The starting design is a 94-residue minibinder that lies against its target, a DUF429 domain-containing protein from Actinomycetota, mainly along its second and fourth helices.

Target: MYAGVDGCKKGWVGFVLPGQRLVEGCTSFADMAGQLADLGVTTIGVDMPIGPPQTGERECDLLVKKALGPKGSSLFITPTRAALACATQAEATRLNKELGGAGVSAQAFSLRHKIAEVTDAGVEGLIEVHPELTFHVLGTPRFSKRTWAGVRERLAILQAQGLDPWAWKSAGWAAVDDTLDAAAAAITAMRYGESRAIAYPADREGPCIWA

Starting binder: RYDEILEGVDQEDELAIRLFELYEAGEITADEMLEIVDEAVERLGFDEEDFSIEGFAEKLWDTWEAKIYYGDDFNPSAEAAAEFEALYADLLAR

Structure prediction before any mutation:
Amino acid sequence: MYAGVDGCKKGWVGFVLPGQRLVEGCTSFADMAGQLADLGVTTIGVDMPIGPPQTGERECDLLVKKALGPKGSSLFITPTRAALACATQAEATRLNKELGGAGVSAQAFSLRHKIAEVTDAGVEGLIEVHPELTFHVLGTPRFSKRTWAGVRERLAILQAQGLDPWAWKSAGWAAVDDTLDAAAAAITAMRYGESRAIAYPADREGPCIWA
Amino acid sequence: RYDEILEGVDQEDELAIRLFELYEAGEITADEMLEIVDEAVERLGFDEEDFSIEGFAEKLWDTWEAKIYYGDDFNPSAEAAAEFEALYADLLAR
């Protein structure tokens, strides 16, 4: 079985294949990973950086940002491990620049605890996924995911992959876009388990983002 | 008039990051951010593939959302949130 996981305001949301089952109510990634293991999930695609670099920038981030073209702004460059451990964004930026990276954005710094949850969980079968890259590879949506047109495009892409969003049962734990992103991550996890996923970088040297 | 702010900017992502930080610090207003974006598009000659106002706006929103959802000490007033939402809507209307 395969799962996709995305962050949400209250914690984490999961989506399991086959069966198209939402996993809701998890406030920590460790709880999510435990519940997925109990369901027999062997591959988890998570929408969170795995393996922040010691120095510089990850090649996978640069490649995916380029592949996304106009939607490249949806991806932030992952700061170094040391920068993510800083108490303030200003300290993180100074340290990241010293270590060969760029400034650390407010977005990236705000996510430092979620990144640490994933990194510290020690979960086997975990791959990094960027849902906008998954949607791009499968159907190249034109509109923002925050518009009705963009939601319709992404629903159509999921349906083309054999999913039936109209049958999903939800308690409303996560926002609609987080839920769709978890479903896209699950598709990549399934493609990965079936040896059909695309690696960025293609040579799989170092950290990879999968689609 | 915004030469220092625009120095070295070559893509929307970098501009969004820089302007959000200035806005959050109170160094520019919402109206000033709109002016700077308009000037950046005109003066820097961005290719449409390298810069879109929609991409800029979405990066700002992603940043705001991350701070609201996952940040340690980001608790804007209702007025500040309404101002930011209006700024986002104005950017999307452009």
């Amino acid at each position: 079985m395969y799962a996709g996981v995305d962050g949400c305001k209250k914690g984490w949301v999961g989506f399991v294949l086959p069966g198209q089952r939402l996993v809701e109510g998890c406030t920590s990634f460790a709880d999510m990973a435990g519940q997925l293991a109990d369901l027999g999930v062997t591959t988890i695609g998570v929408d969170m950086p795995i393996g922040p670099p010691q120095t510089g920038e990850r090649e996978c981030d640069l490649l995916v940002k380029k592949a996304l073209g106009p939607k490249g702004s949806s991806l932030f460059i992952t700061p170094t491990r040391a920068a993510l451990a800083c108490a303030t964004q200003a300290e993180a930026t100074r340290l990241n620049k010293e270590l060969g990276g760029a400034g650390v954005s407010a977005q990236a710094f705000s996510l430092r605890h979620k990144i640490a949850e994933v990194t510290d969980a020690g979960v086997e079968g975990l791959i990094e996924v960027h849902p906008e890259l998954t949607f791009h590879v499968l159907g190249t949506p034109r509109f923002s995911k925050r518009t009705w047109a963009g939601v319709r495009e992404r629903l159509a892409i999921l349906q083309a992959q054999g999913l039936d969003p109209w049958a999903w049962k939800s308690a409303g734990w996560a926002a609609v876009d987080d839920t769709l992103d978890a479903a896209a991550a699950a598709i990549t996890a399934m493609r990965y388990g079936e040896s059909r996923a695309i690696a960025y970088p293609a040579d799989r040297e170092g950290p990879c983002i999968w689609a | 008039r915004y030469d220092e702010i625009l120095e070295g900017v070559d893509q929307e992502d970098e501009l969004a990051i820089r302007l959000f930080e200035l806005y959050e610090a109170g160094e520019i207003t919402a109206d000033e951010m709109l002016e700077i974006v308009d000037e950046a598009v005109e003066r820097l000659g961005f290719d449409e593939e390298d810069f879109s106002i929609e991409g800029f706006a979405e990066k700002l929103w992603d940043t705001w959302e991350a701070k609201i959802y996952y940040g340690d000490d980001f608790n804007p007033s209702a007025e500040a949130a309404a101002e930011f939402e209006a700024l986002y809507a104005d950017l999307l209307a452009r």

From helix 2, the binder's D13 forms a salt bridge with target K65, while I17 and F20 rest on target S105 and A106. Helix 4 offers E58, D62 and E65 to target R146 and sets Y70 among target C8, S110, L111 and K114. All structures and changes in binding here are computed, and none is measured.

Does the first trial, Y69D in helix 4, leave predicted affinity intact? It actually raises it. Aspartate lies against target K9 as tyrosine did, and a negative charge plausibly suits that lysine better, though no salt bridge appears. Binder T63 loses contact with target Q107. This variant becomes the working design.

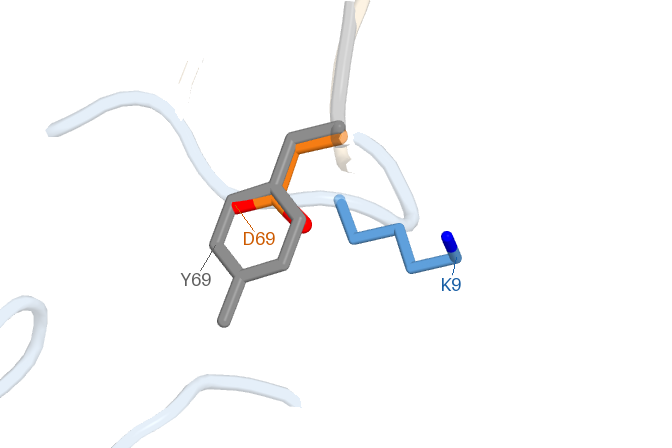
Y69D beside target K9, with the old side chain gray, the new one orange and target residues blue. In every panel, a dashed line is a polar contact in that particular model; the text counts only contacts that most of the models share.

Could you tell me whether I17D, E58D and I68E improve predicted affinity? Yes, they do, and all three are kept. In helix 2, D17 only grazes target S105, where isoleucine packed. In helix 4, D58 keeps the hydrogen bond to target S144 but loses the salt bridge to R146, and E68 lacks its predecessor's backbone hydrogen bond to target K9. Binder T63 regains target Q107, but the contacts hardly explain the gain.

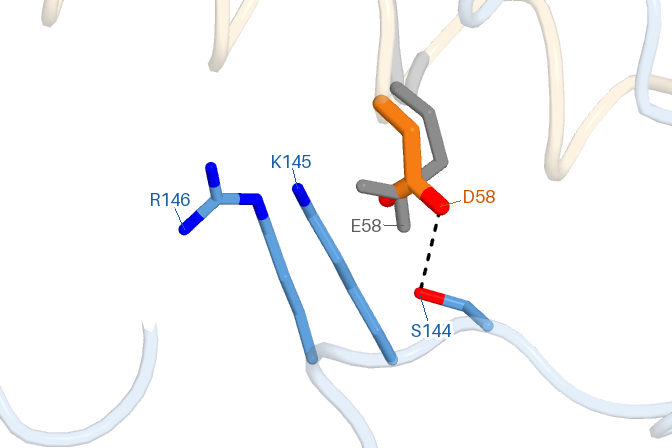
E58D with target S144, K145 and R146.

In which direction do E12F, D58G and A66I push predicted binding? Downward. F12, in helix 2, still touches target S73, and I66, in helix 4, reaches target L111 as well as Q107. However, G58 and binder E54 both lose their hold on target S144. That loss, or glycine loosening the helix, may outweigh the added packing.

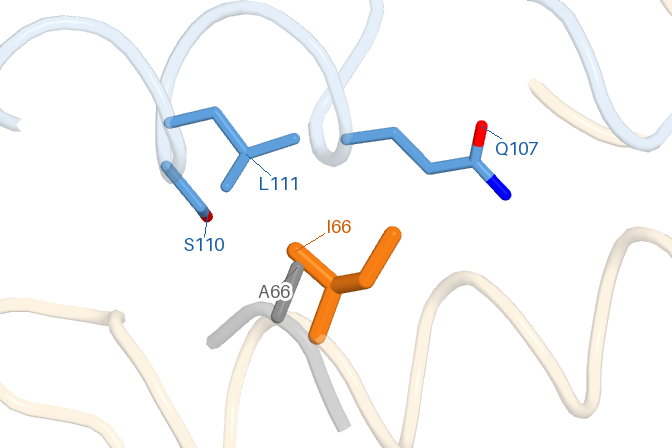
A66I with target Q107, S110 and L111.

Judge the variant with E12H, E65P and Y88R: does predicted binding drop? Yes, sharply, and the binder can no longer be placed reliably. Previously E12 touched target S73, E65 paired with target R146, and Y88 in helix 5 leaned on that same arginine. Proline could distort helix 4 and R88 could repel R146, but the trial cannot separate these effects.

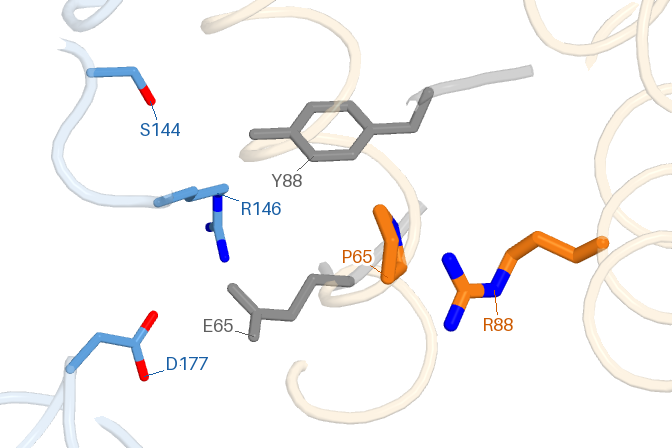
E65P and Y88R laid onto the earlier design's pose, with target S144, R146 and D177.

Is predicted binding better after D58E, D69E and N75Q, or not? It is worse. E58 keeps the hydrogen bond to target S144 and adds one to the K145 backbone, E69 still meets target K9, and loop position 75 makes no lasting contact either way. The contacts leave the decline unexplained.

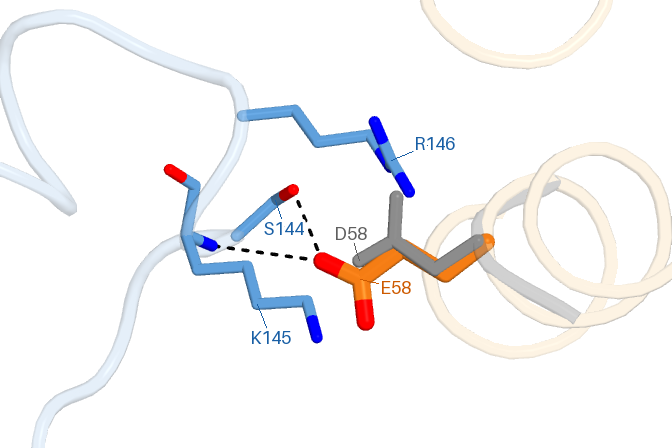
D58E with target S144, K145 and R146.

Does A30G leave predicted affinity intact? Yes, it is about the same. This helix 3 position has no stable contact with the target as either residue. The swap is not kept.

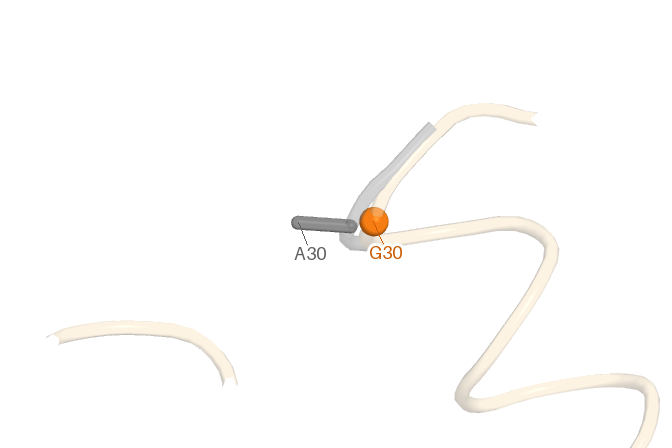
A30G, with no target residue near enough to draw.

Could you say whether Q11D improves predicted affinity? No, it stays about level. The loop glutamine just brushes target K65, and aspartate makes no lasting contact. Binder K59 loses its hydrogen bond to target Q107 at little apparent cost, and the working design stands.

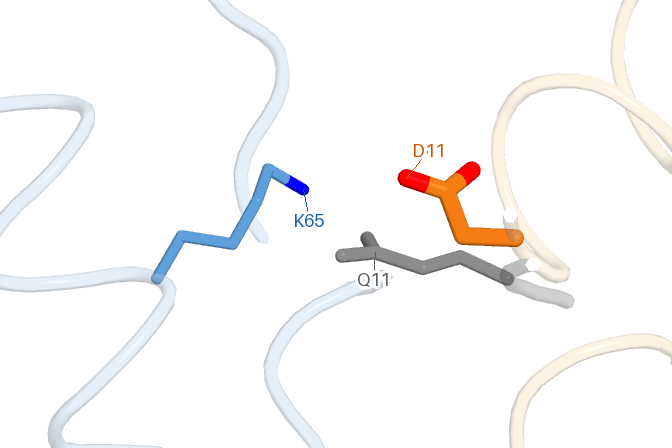
Q11D with target K65.

Which way do D13S, E54M and W61N push predicted binding? Steeply downward. S13 touches target G72 but gives up the salt bridge to K65. In helix 4, M54 still touches target S144, but its side chain cannot replace glutamate's hydrogen bond to that backbone. N61 scarcely reaches target R146, which tryptophan's broad ring lay against. Any of these losses could matter.

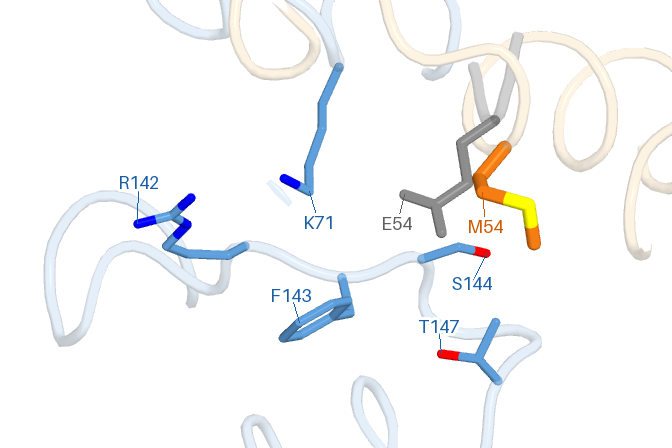
E54M with target K71, R142, F143, S144 and T147.

Judge the variant with E54D, E68G and D69E: does predicted binding fall? Yes, it falls. D54 keeps the charge but seems too short to hold target F143 and S144. G68 loses a faint contact with target K9, while E69 stays on K9 but comes near target D178, a like charge.

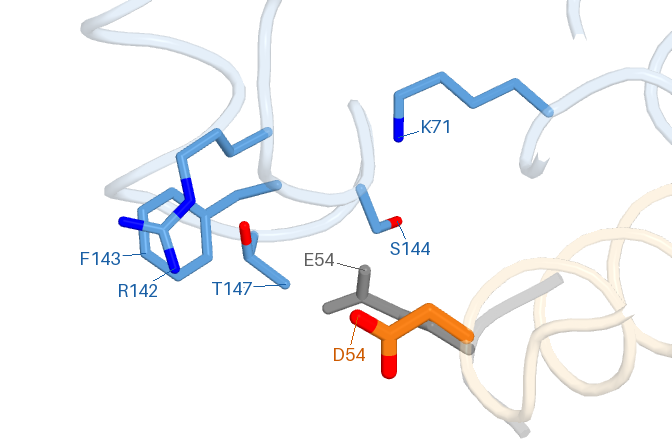
E54D with target K71, R142, F143, S144 and T147.

Is predicted binding better after D10E, Y23F and A89Q? Better, yes, and all three enter the working design. The longer loop residue E10 lightly touches target K97, G101 and A102, while binder positions 23 and 89, in helices 2 and 5, remain out of steady contact. Binder Q11 now settles on target I77 and A102, and E12 takes over the K65 salt bridge from D13. This rearrangement may underlie the gain, though no single swap can be credited.

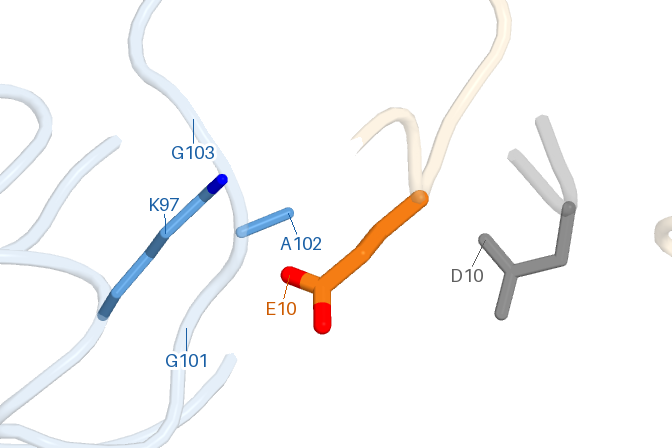
D10E, with the old binder laid onto the new pose, beside target K97, G101, A102 and G103.

Do E14F, F56L and Y70W leave predicted affinity intact? No, it drops greatly. F14, in helix 2, forfeits glutamate's salt bridge to target K97 and hydrogen bond to the G103 backbone. In helix 4, L56 grazes target S73 as before, while W70 still packs but loses tyrosine's hydrogen bond to the target C8 backbone. The new contacts of binder Q11 and E12 also go.

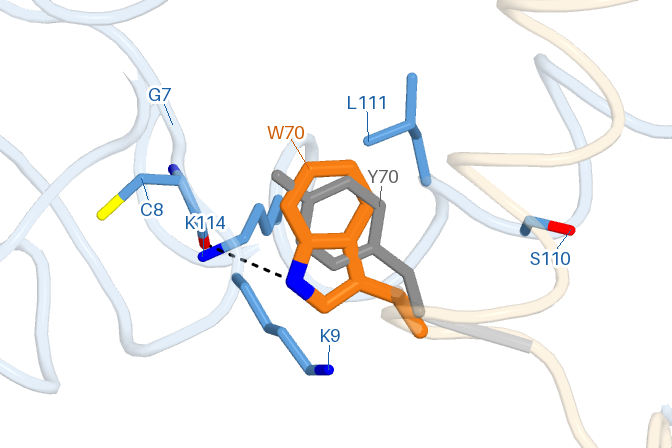
Y70W with target G7, C8, K9, S110, L111 and K114.

Can you tell me whether G8L, D58T and D69S improve predicted affinity? No, it falls a long way. L8 loses the loop's backbone hydrogen bond to target K97, perhaps because that shape needs glycine's flexibility. T58 loses the bond to target S144, and S69 meets target K9 without a charge. Binder Q11 and E12 again lose their recent gains.

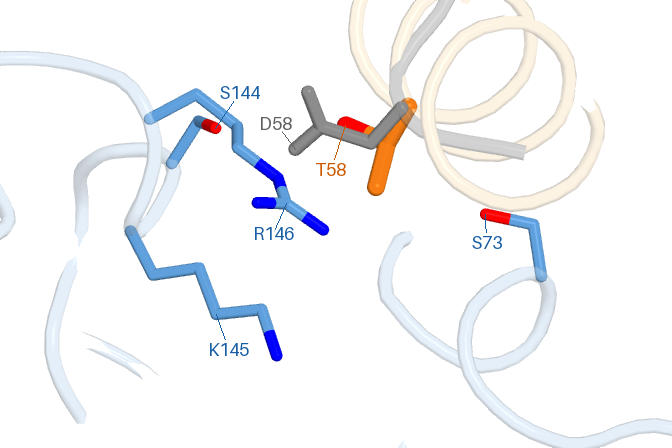
D58T with target S73, S144, K145 and R146.

In which direction do E10D, D50Y and D58A push predicted binding? Far downward. None of the new residues holds a steady contact. Loop residue D50 had formed a salt bridge with target K66, which tyrosine cannot do, and alanine cannot replace D58's hydrogen bond to target S144. The K65 salt bridge also passes back from binder E12 to D13.

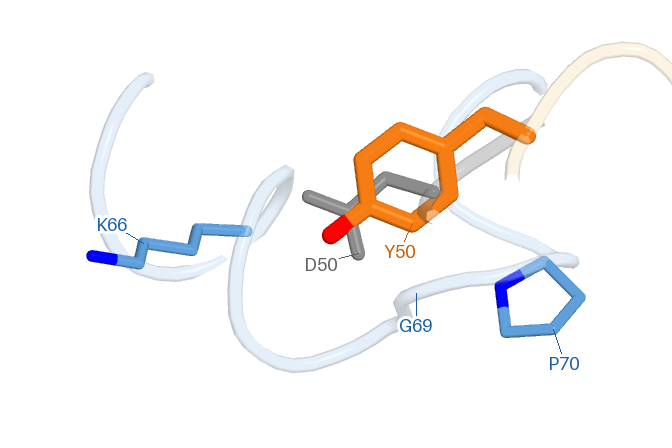
D50Y with target K66, G69 and P70.

Judge the variant with Q11D, D17E and E68A: does predicted binding drop? No, it holds roughly steady. Like D17 in the working design, E17 hydrogen-bonds to target Q89 and the A106 backbone, and position 68 has no lasting contact either way. D11 lets go of target I77, A102 and G103, perhaps offset by binder D13 returning to target K65. The swaps are not kept.

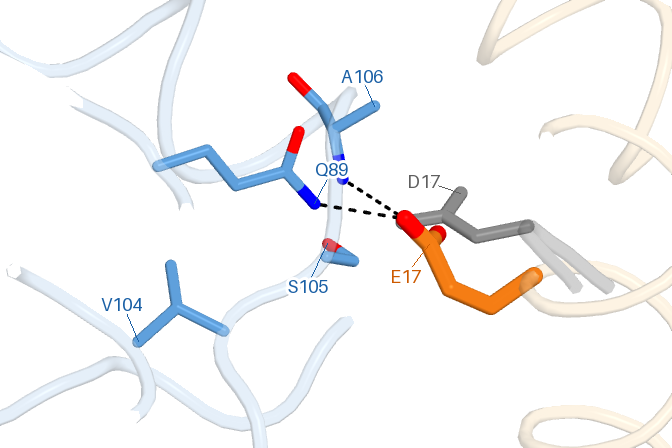
D17E with target Q89, V104, S105 and A106.

Is predicted binding better after L87A, or not? It is worse. Neither residue at this helix 5 position steadily touches the target, yet binder Q11 loses its packing on target I77 and A102, and D13 its packing on F76. Leucine may support the binder's own fold, an indirect effect the contacts cannot confirm.

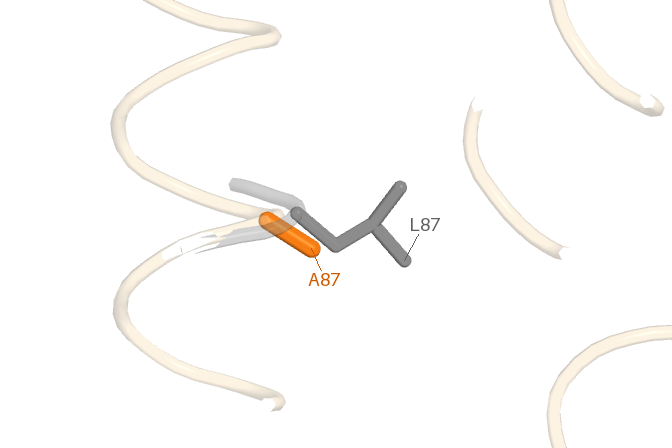
L87A, with no target residue near enough to draw.

The best design is the working design from trial 10, carrying D10E, I17D, Y23F, E58D, I68E, Y69D and A89Q. It is predicted to bind far better than the start, with a confidently modelled interface.

Final binder: RYDEILEGVEQEDELADRLFELFEAGEITADEMLEIVDEAVERLGFDEEDFSIEGFADKLWDTWEAKEDYGDDFNPSAEAAAEFEALYQDLLAR

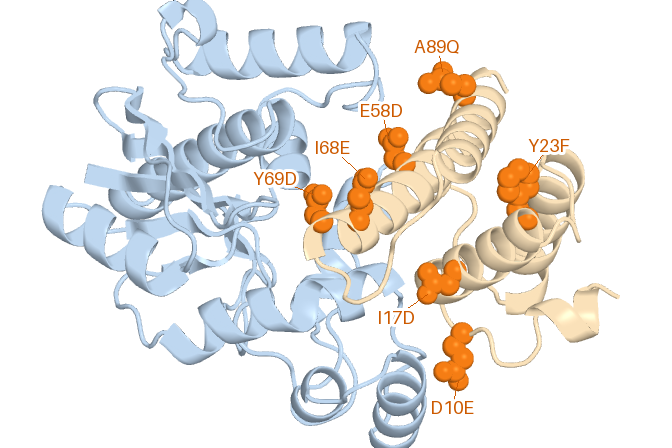
The final complex, with the target pale blue, the binder pale orange and side chains that differ from the start as orange spheres.

The predictions favor a binder that meets this target's lysines and arginines with acids: E12 for target K65, E14 for K97, D47, E49 and D50 for K66, D62 and E65 for R146, and D72 for R112. Aspartate at 69, beside target K9, is the only gain traced to a single swap.

Reach appears to matter alongside charge. The favored design holds target S144 with glutamate at 54 and aspartate at 58, while either acid serves at 17. Its aromatics W61 and Y88 lie against target R146, and Y70 combines packing with a hydrogen bond to the target C8 backbone. Glycine at 8 and leucine at 87 are worth keeping, probably for the binder's shape.

Although most of the evidence comes from grouped swaps, the predictions argue against replacing the contacting acids with uncharged residues, shortening E54, putting proline in helix 4 or placing a positive charge beside target R146.